Researcher: A tyrosine in a target loop, surrounded by light-chain side chains, marks this site on small ribosomal subunit protein bS6 from Deferribacterales. The binder is an antibody Fv.

The target sequence: MRVYETLFIVKPDLSQEDANKVFEQFKELIVKHNGKILHEEVWGKKTLAYKIQKFSEGYYFLINFEAEADFPKELERRFRLNESVIRFIVIKIDGKKFKLRNQPKKEETTPEEPKETVEEAKNEE

The starting design: VH: EVQLVQSGAEVKKPGSSVKVSCKASGGTSRFYLISWVRQAPGQGLEWMGVILVNYGGPNYAQKFQGRVTITADESTSTAYMELSSLRSEDTAVYYCARLEFIGPEVDSWGQGTLVTVSS VL: NFMLTQPHSVSESPGKTVTISCTRSSGSIDDNWVQWYQQRPGSAPTTVIYEDNKRPSGVPDRFSGSIDSSSNSASLTISGLKTEDEADYYCQSFDESTSAVVFGGGTKLTVL

Predicted starting complex, target first:
């Protein structure tokens, strides 16, 4: 079992409720493949750093999870097949770095709505 | 309010490598991109590649694929660009910049690092 | 991949208006946002227009950006020209297919 992080963007022409259903589908996929959800974030609809499929916005979702080493490829394949997912990245996280990233910070909130982009998805060819 | 501060000028011989640093300060964003852009004397801006500081996974311009390595150290909020097998035409000012994160606050470019490649 | 083509140089008198063009070679200029940068000699570039037509704080409203879909181009317009506007200007956009940043070749603005 290894620790991973995925950040993915759902197209903005869905309601928040429907975007959340996509999020839940991918969490279920992780669990069905013997993965474990460690942390999740819902950022809501944010402006993209650049337009994707002519969209200027997207719903951002982040999941930290444990999974077997062969699962990230299946997760990426499922992201590519889902018409509602316009970008994704799946990375392996060093267990020590994961603890540092997810330590509670006093007086900190999630980042303000600055324009942020998701790094291009690996194998986005 | 994000400031990008780069390492100092360097003089290099052909065939060697250079590694330029770019430290971000004043930002709180968990997800930001740092691009590297160079400018040879009297020439225009040339994009070299980008990295998402929290994740790695750089994307390189085709021209530099195989010679450039872009990395980041999240703990120090510092990005790095290393260019290998230097030639005289690599003489340029090298900038780091946040090209994908531009908002109402004017902030995006480091001060530049002159790299001179001479025999 | 596409290219962004700018005139090599433009010139105009103080108080007048200049327009600098940025033409996209393939695909549509509307496919992504266009930014504009000003670079004075010896200095790093600074942003004067982002997301086609928005100005960062501190950029005077005499700088404006526009998109012309029919000519597949973006334009930077500077009205009420001042001698301090003499600089190089670059347009920039994004290539979604390669996730790459694309710069125009730059335009030298001379204020006579």

Modeller: The structures are predictions, and every verdict on binding is computed from them rather than measured. H: and L: mark the binder's heavy and light chains, each numbered sequentially, and residues without a prefix belong to the target. Each trial is compared with the parent sequence, the best design so far.

Researcher: The first trial changes L:tryptophan 33 to histidine. This framework residue lies against the target from Thr47 through Tyr50 to Lys51, and against Ser56. Does the variant retain less predicted affinity?

Modeller: Yes, far less. No reliable binding arrangement emerges. Histidine's smaller, more polar ring probably cannot cover the loop as the broad indole does, so tryptophan stays.

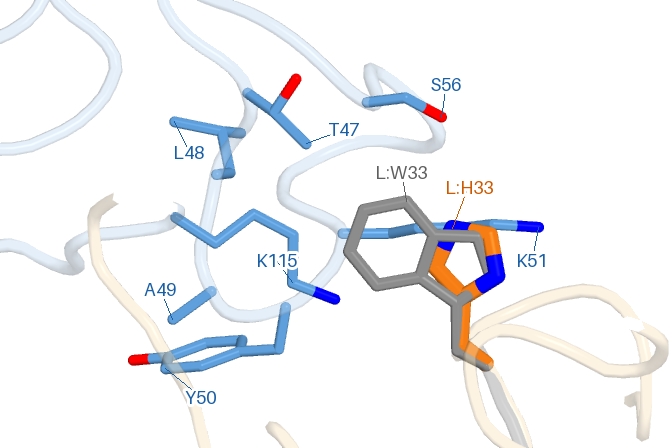
L:tryptophan 33 to histidine, overlaid on the parent's pose near Thr47 to Lys51, with the old side chain gray, the new one orange and target residues blue. The close-ups each come from a single predicted structure, whose polar contacts are dashed; only those that persist from model to model count as bonds in the text.

Researcher: In CDR-L3, L:Glu96 touches Tyr50 and Ile52, hydrogen-bonds to the Gln53 backbone and forms a salt bridge with Arg87. Tell me whether L:glutamate 96 to isoleucine affects binding.

Modeller: It seems to: predicted binding weakens. The variant's placement is uncertain, but an isoleucine side chain can form neither polar interaction, which may explain the loss.

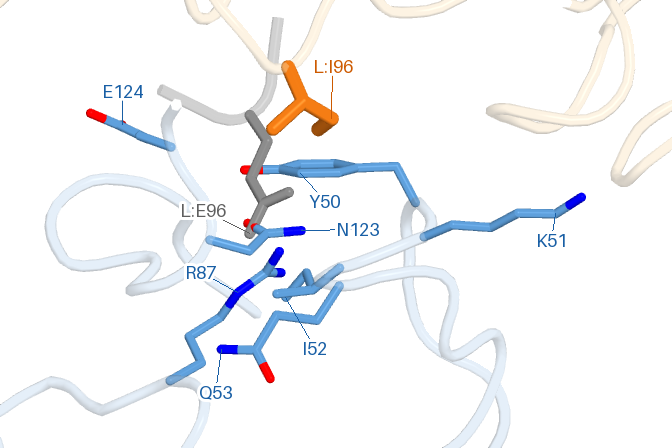
L:glutamate 96 to isoleucine, with Tyr50, Ile52, Gln53 and Arg87.

Researcher: H:Leu99 in CDR-H3 has no consistent target contact. Would H:leucine 99 to glutamine be expected to raise or lower binding?

Modeller: Raise it, most likely, and by a lot. The glutamine only grazes Ala49, but the binder shifts, bringing H:Tyr55 onto Leu7 and H:Phe101 onto Leu7 and Trp43. The benefit is probably indirect, through better seating of these rings on the target's strands. This becomes the parent sequence.

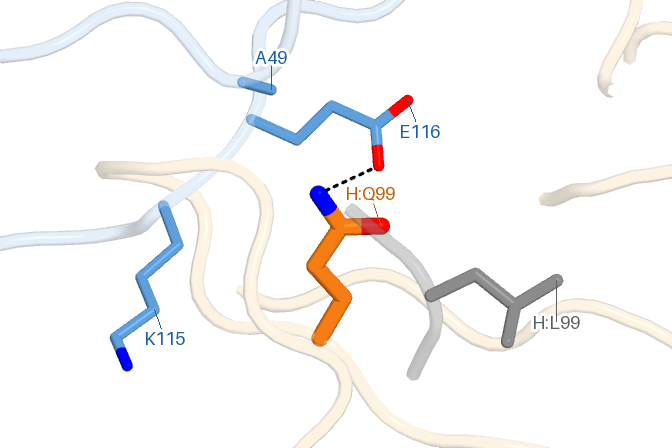
H:leucine 99 to glutamine near Ala49, Lys115 and Glu116, with the old binder overlaid on the new pose.

Researcher: Take H:isoleucine 102 to proline with H:proline 104 to alanine. The isoleucine rests against Lys46, Thr47 and Tyr60, while H:Pro104 brushes Thr47, Leu48 and Ala49. If this variant were made, would it lose grip?

Modeller: Yes, its modelled grip loosens greatly, with no dependable pose. Proline restricts the backbone, so adding one and removing another may reshape CDR-H3. Neither substitution can be blamed alone.

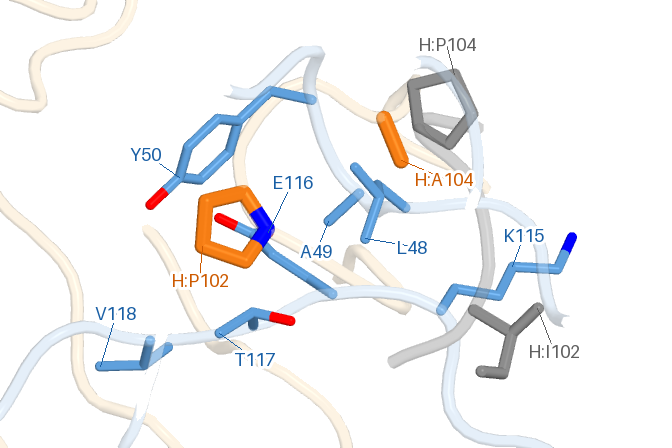
H:isoleucine 102 to proline and H:proline 104 to alanine, overlaid on the parent's pose near Leu48, Ala49 and Tyr50.

Researcher: In the current parent sequence, L:Glu96 contacts Ile52 and hydrogen-bonds to the Gln53 backbone. Is L:glutamate 96 to glutamine likely to be harmful?

Modeller: Yes, it is predicted to harm binding. Glutamine only skims Lys51, Ile52 and Gln53. The binder moves, with H:Tyr55 leaving Leu7 and H:Phe101 meeting Glu113. Since both isoleucine and this similarly shaped amide fall short, the carboxylate itself seems to matter.

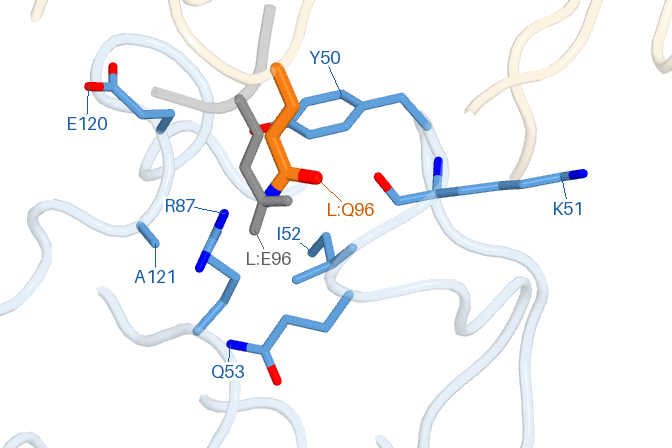
L:glutamate 96 to glutamine, with Lys51, Ile52, Gln53 and Arg87.

Researcher: Another trial combines H:proline 104 to serine with L:glutamate 96 to leucine. The proline lightly touches Thr47 to Ala49, and the glutamate holds Ile52 and Gln53. Is binding impaired?

Modeller: Yes, severely in the prediction, which finds no trustworthy arrangement. Losing the carboxylate and loosening CDR-H3 could both contribute, but their effects cannot be separated.

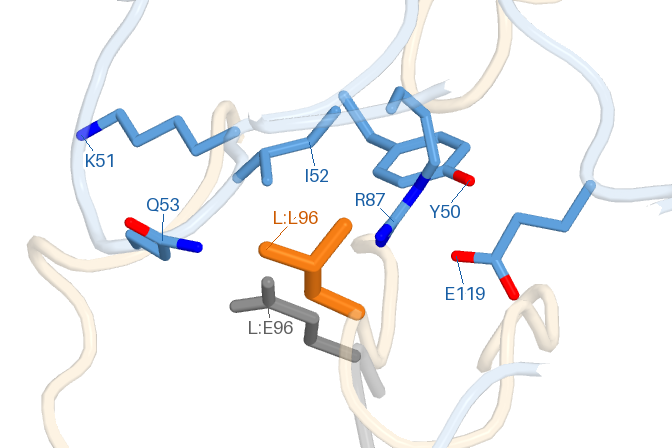
L:glutamate 96 to leucine, overlaid on the parent's pose near Ile52, Gln53 and Arg87.

Researcher: Consider H:glycine 103 to isoleucine with L:asparagine 32 to aspartate. The glycine makes backbone-to-backbone hydrogen bonds with Thr47 and Leu48. The asparagine, in CDR-L1, touches Tyr50 and Lys51 and hydrogen-bonds to the Lys51 backbone. Does this variant retain less affinity?

Modeller: Yes, it is predicted to retain much less, and its contacts are unresolved. A branched side chain may obstruct the close backbone pairing, while aspartate lacks asparagine's hydrogen-bond donor. Either or both could be responsible.

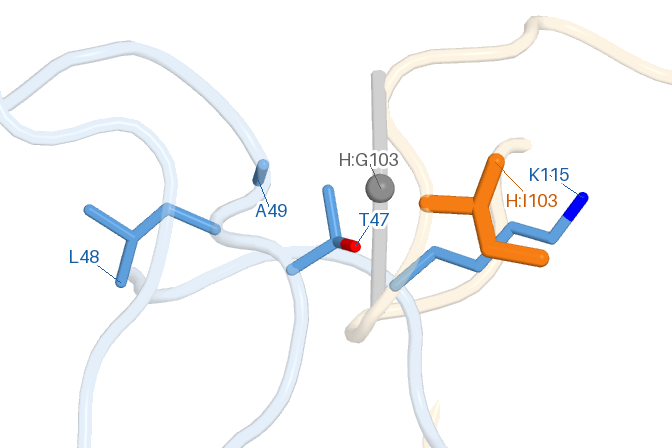
H:glycine 103 to isoleucine, overlaid on the parent's pose near Thr47, Leu48 and Ala49.

Researcher: H:Ile102 sits against Lys46, Thr47 and Tyr60. Tell me whether H:isoleucine 102 to threonine affects binding.

Modeller: It seems to: computed binding improves. In a shifted pose, threonine contacts Trp43, Lys46 and Tyr60, although L:Asn32 comes away from Tyr50. A smaller side chain that keeps the branching and adds a hydroxyl may suit this partly polar patch. The substitution is carried forward.

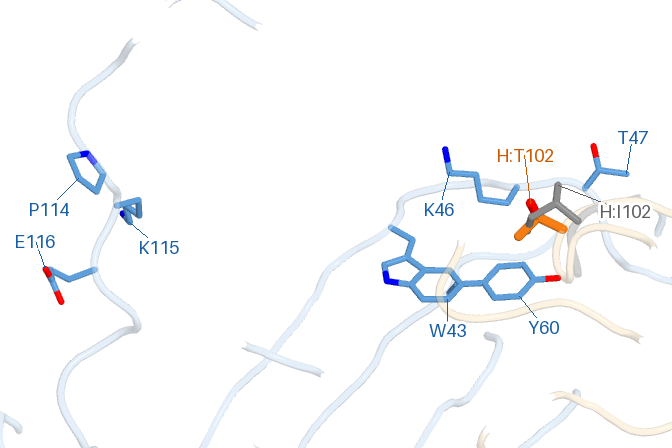
H:isoleucine 102 to threonine, with Trp43, Lys46, Thr47 and Tyr60.

Researcher: L:Asn32 still touches Lys51 and bonds to its backbone. Relative to the parent sequence, would L:asparagine 32 to tyrosine be expected to raise or lower binding?

Modeller: Lower it, most likely, and sharply. The prediction settles on no clear pose. The bulky ring plausibly cannot reproduce the short amide's backbone hydrogen bond.

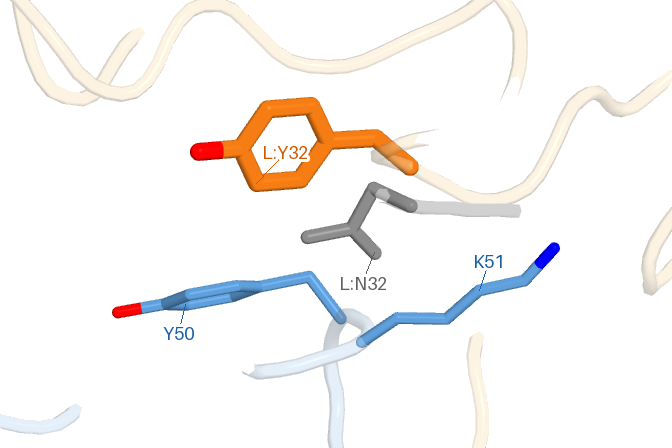
L:asparagine 32 to tyrosine, with Tyr50 and Lys51.

Researcher: Now pair H:leucine 52 to isoleucine with H:phenylalanine 101 to glutamine. The leucine, in CDR-H2, just reaches Ile89, and the phenylalanine lies on Leu7 and Tyr60. Would this variant lose grip?

Modeller: Yes, its grip is expected to loosen. The binder repositions, with H:Ile52 against Val118 and the H:Gln101 backbone hydrogen-bonded to Tyr60. These contacts may not repay the lost aromatic packing, though neither substitution is tested alone.

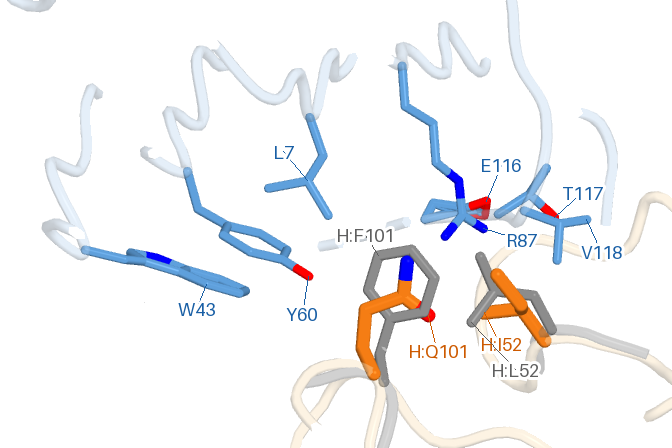
H:phenylalanine 101 to glutamine and H:leucine 52 to isoleucine, with Leu7, Trp43, Tyr60 and Val118.

Researcher: H:Tyr55 in CDR-H2 hydrogen-bonds to Glu5 and lies across Glu5, Leu7, Ile89 and Ile91. Is H:tyrosine 55 to alanine likely to be harmful?

Modeller: No, it is predicted to be roughly neutral. Alanine hardly reaches Ile89 and Ile91, but the pose adjusts and the H:Asn54 backbone gains a hydrogen bond to Arg101, which may compensate. A residue with many contacts can still be dispensable. With no gain, the parent sequence keeps tyrosine.

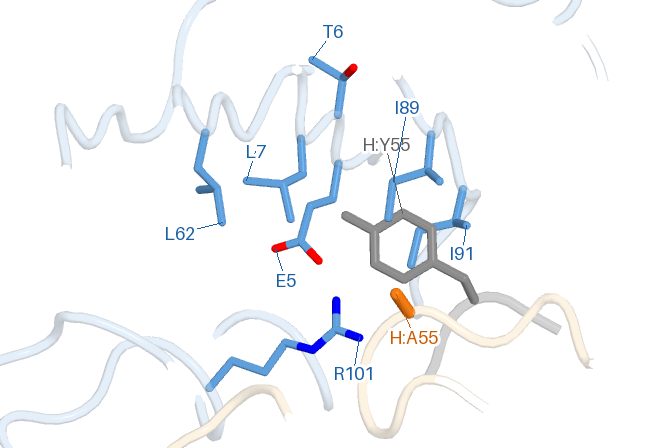
H:tyrosine 55 to alanine, with Glu5, Leu7, Ile89, Ile91 and Arg101.

Researcher: H:Thr102 contacts Trp43, Lys46 and Tyr60. Is binding impaired by H:threonine 102 to tyrosine?

Modeller: Yes, modelled binding is impaired. Tyrosine keeps only the Lys46 contact, suggesting that the large ring cannot settle where the compact threonine fits.

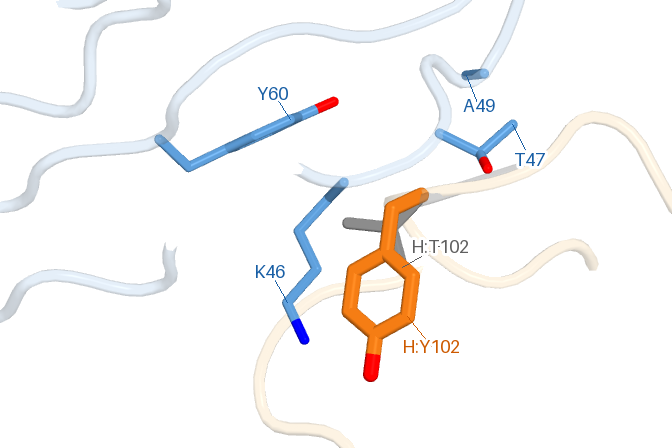
H:threonine 102 to tyrosine near Lys46, Thr47 and Tyr60, with the old binder overlaid on the new pose.

Researcher: Take H:asparagine 54 to valine with H:phenylalanine 101 to tyrosine. The asparagine makes glancing contact with Ile91 and Arg101, and the phenylalanine rests on Leu7 and Tyr60. Does the variant retain less affinity?

Modeller: No, it is predicted to hold more, and both substitutions enter the parent sequence. H:Val54 has no persistent contact, while H:Tyr101 keeps Leu7 and Tyr60. As the binder shifts, H:Arg30 swaps its salt bridge from Glu41 to Glu5 and settles against Arg101, despite their like charges. The contacts do not clearly explain the gain, and neither substitution can take sole credit.

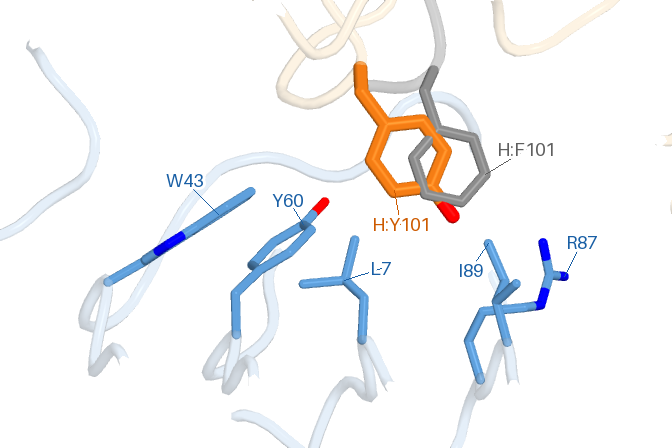
H:phenylalanine 101 to tyrosine, with Leu7, Trp43, Tyr60, Arg87 and Ile89.

Researcher: L:Phe94 in CDR-L3 lies against Tyr50. Tell me whether L:phenylalanine 94 to tyrosine affects binding.

Modeller: It doesn't appear to in the prediction. The pose moves, but the ring still meets Tyr50, so the hydroxyl probably adds little. Phenylalanine stays.

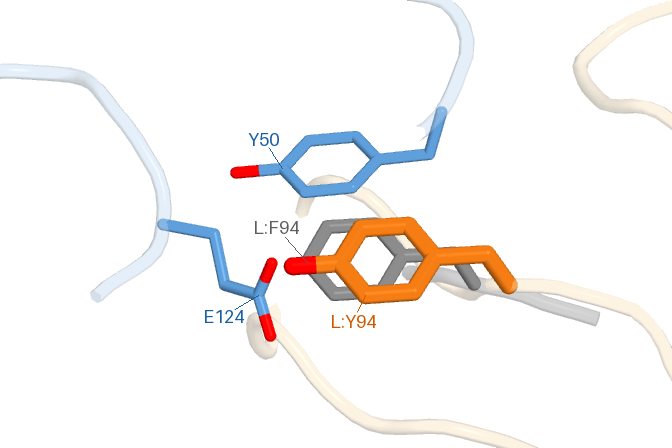
L:phenylalanine 94 to tyrosine, with Tyr50 and Glu124.

Researcher: Which design is best overall?

Modeller: The one carrying H:Val54, H:Gln99, H:Tyr101 and H:Thr102, with the light chain unchanged. Its predicted binding is far better than the starting design's, and its interface is modelled with confidence.

Its sequence: VH: EVQLVQSGAEVKKPGSSVKVSCKASGGTSRFYLISWVRQAPGQGLEWMGVILVVYGGPNYAQKFQGRVTITADESTSTAYMELSSLRSEDTAVYYCARQEYTGPEVDSWGQGTLVTVSS VL: NFMLTQPHSVSESPGKTVTISCTRSSGSIDDNWVQWYQQRPGSAPTTVIYEDNKRPSGVPDRFSGSIDSSSNSASLTISGLKTEDEADYYCQSFDESTSAVVFGGGTKLTVL

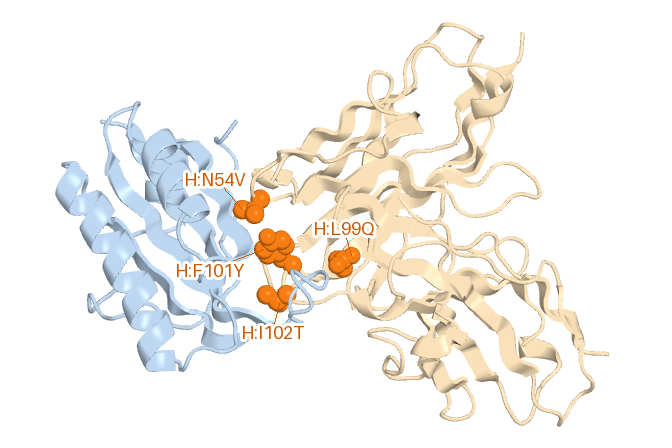
The whole final complex, with the target pale blue, the binder pale orange and side chains that differ from the start as orange spheres.

Researcher: What does this target want from a binder?

Modeller: Around the Tyr50 loop, the predictions favor aromatic cover and polar side chains that bond to the target's backbone. That means tryptophan at L:33, phenylalanine or tyrosine at L:94, asparagine at L:32 for Lys51, and glutamate at L:96 for Gln53.

On the strands bearing Leu7, Trp43 and Tyr60, they favor compact threonine at H:102 and, judging from paired substitutions, an aromatic ring at H:101. Glutamine at H:99 appears to help seat the heavy chain there, while H:55 tolerates alanine. H:Arg30, H:Phe31, L:Asp30 and L:Asp31 also contact the target, but no trial tests them.

The predictions argue against histidine at L:33, uncharged replacements at L:96, and bulky rings at L:32 or H:102. They also suggest keeping H:Gly103 and H:Pro104 and avoiding proline at H:102, though that evidence comes only from combined substitutions.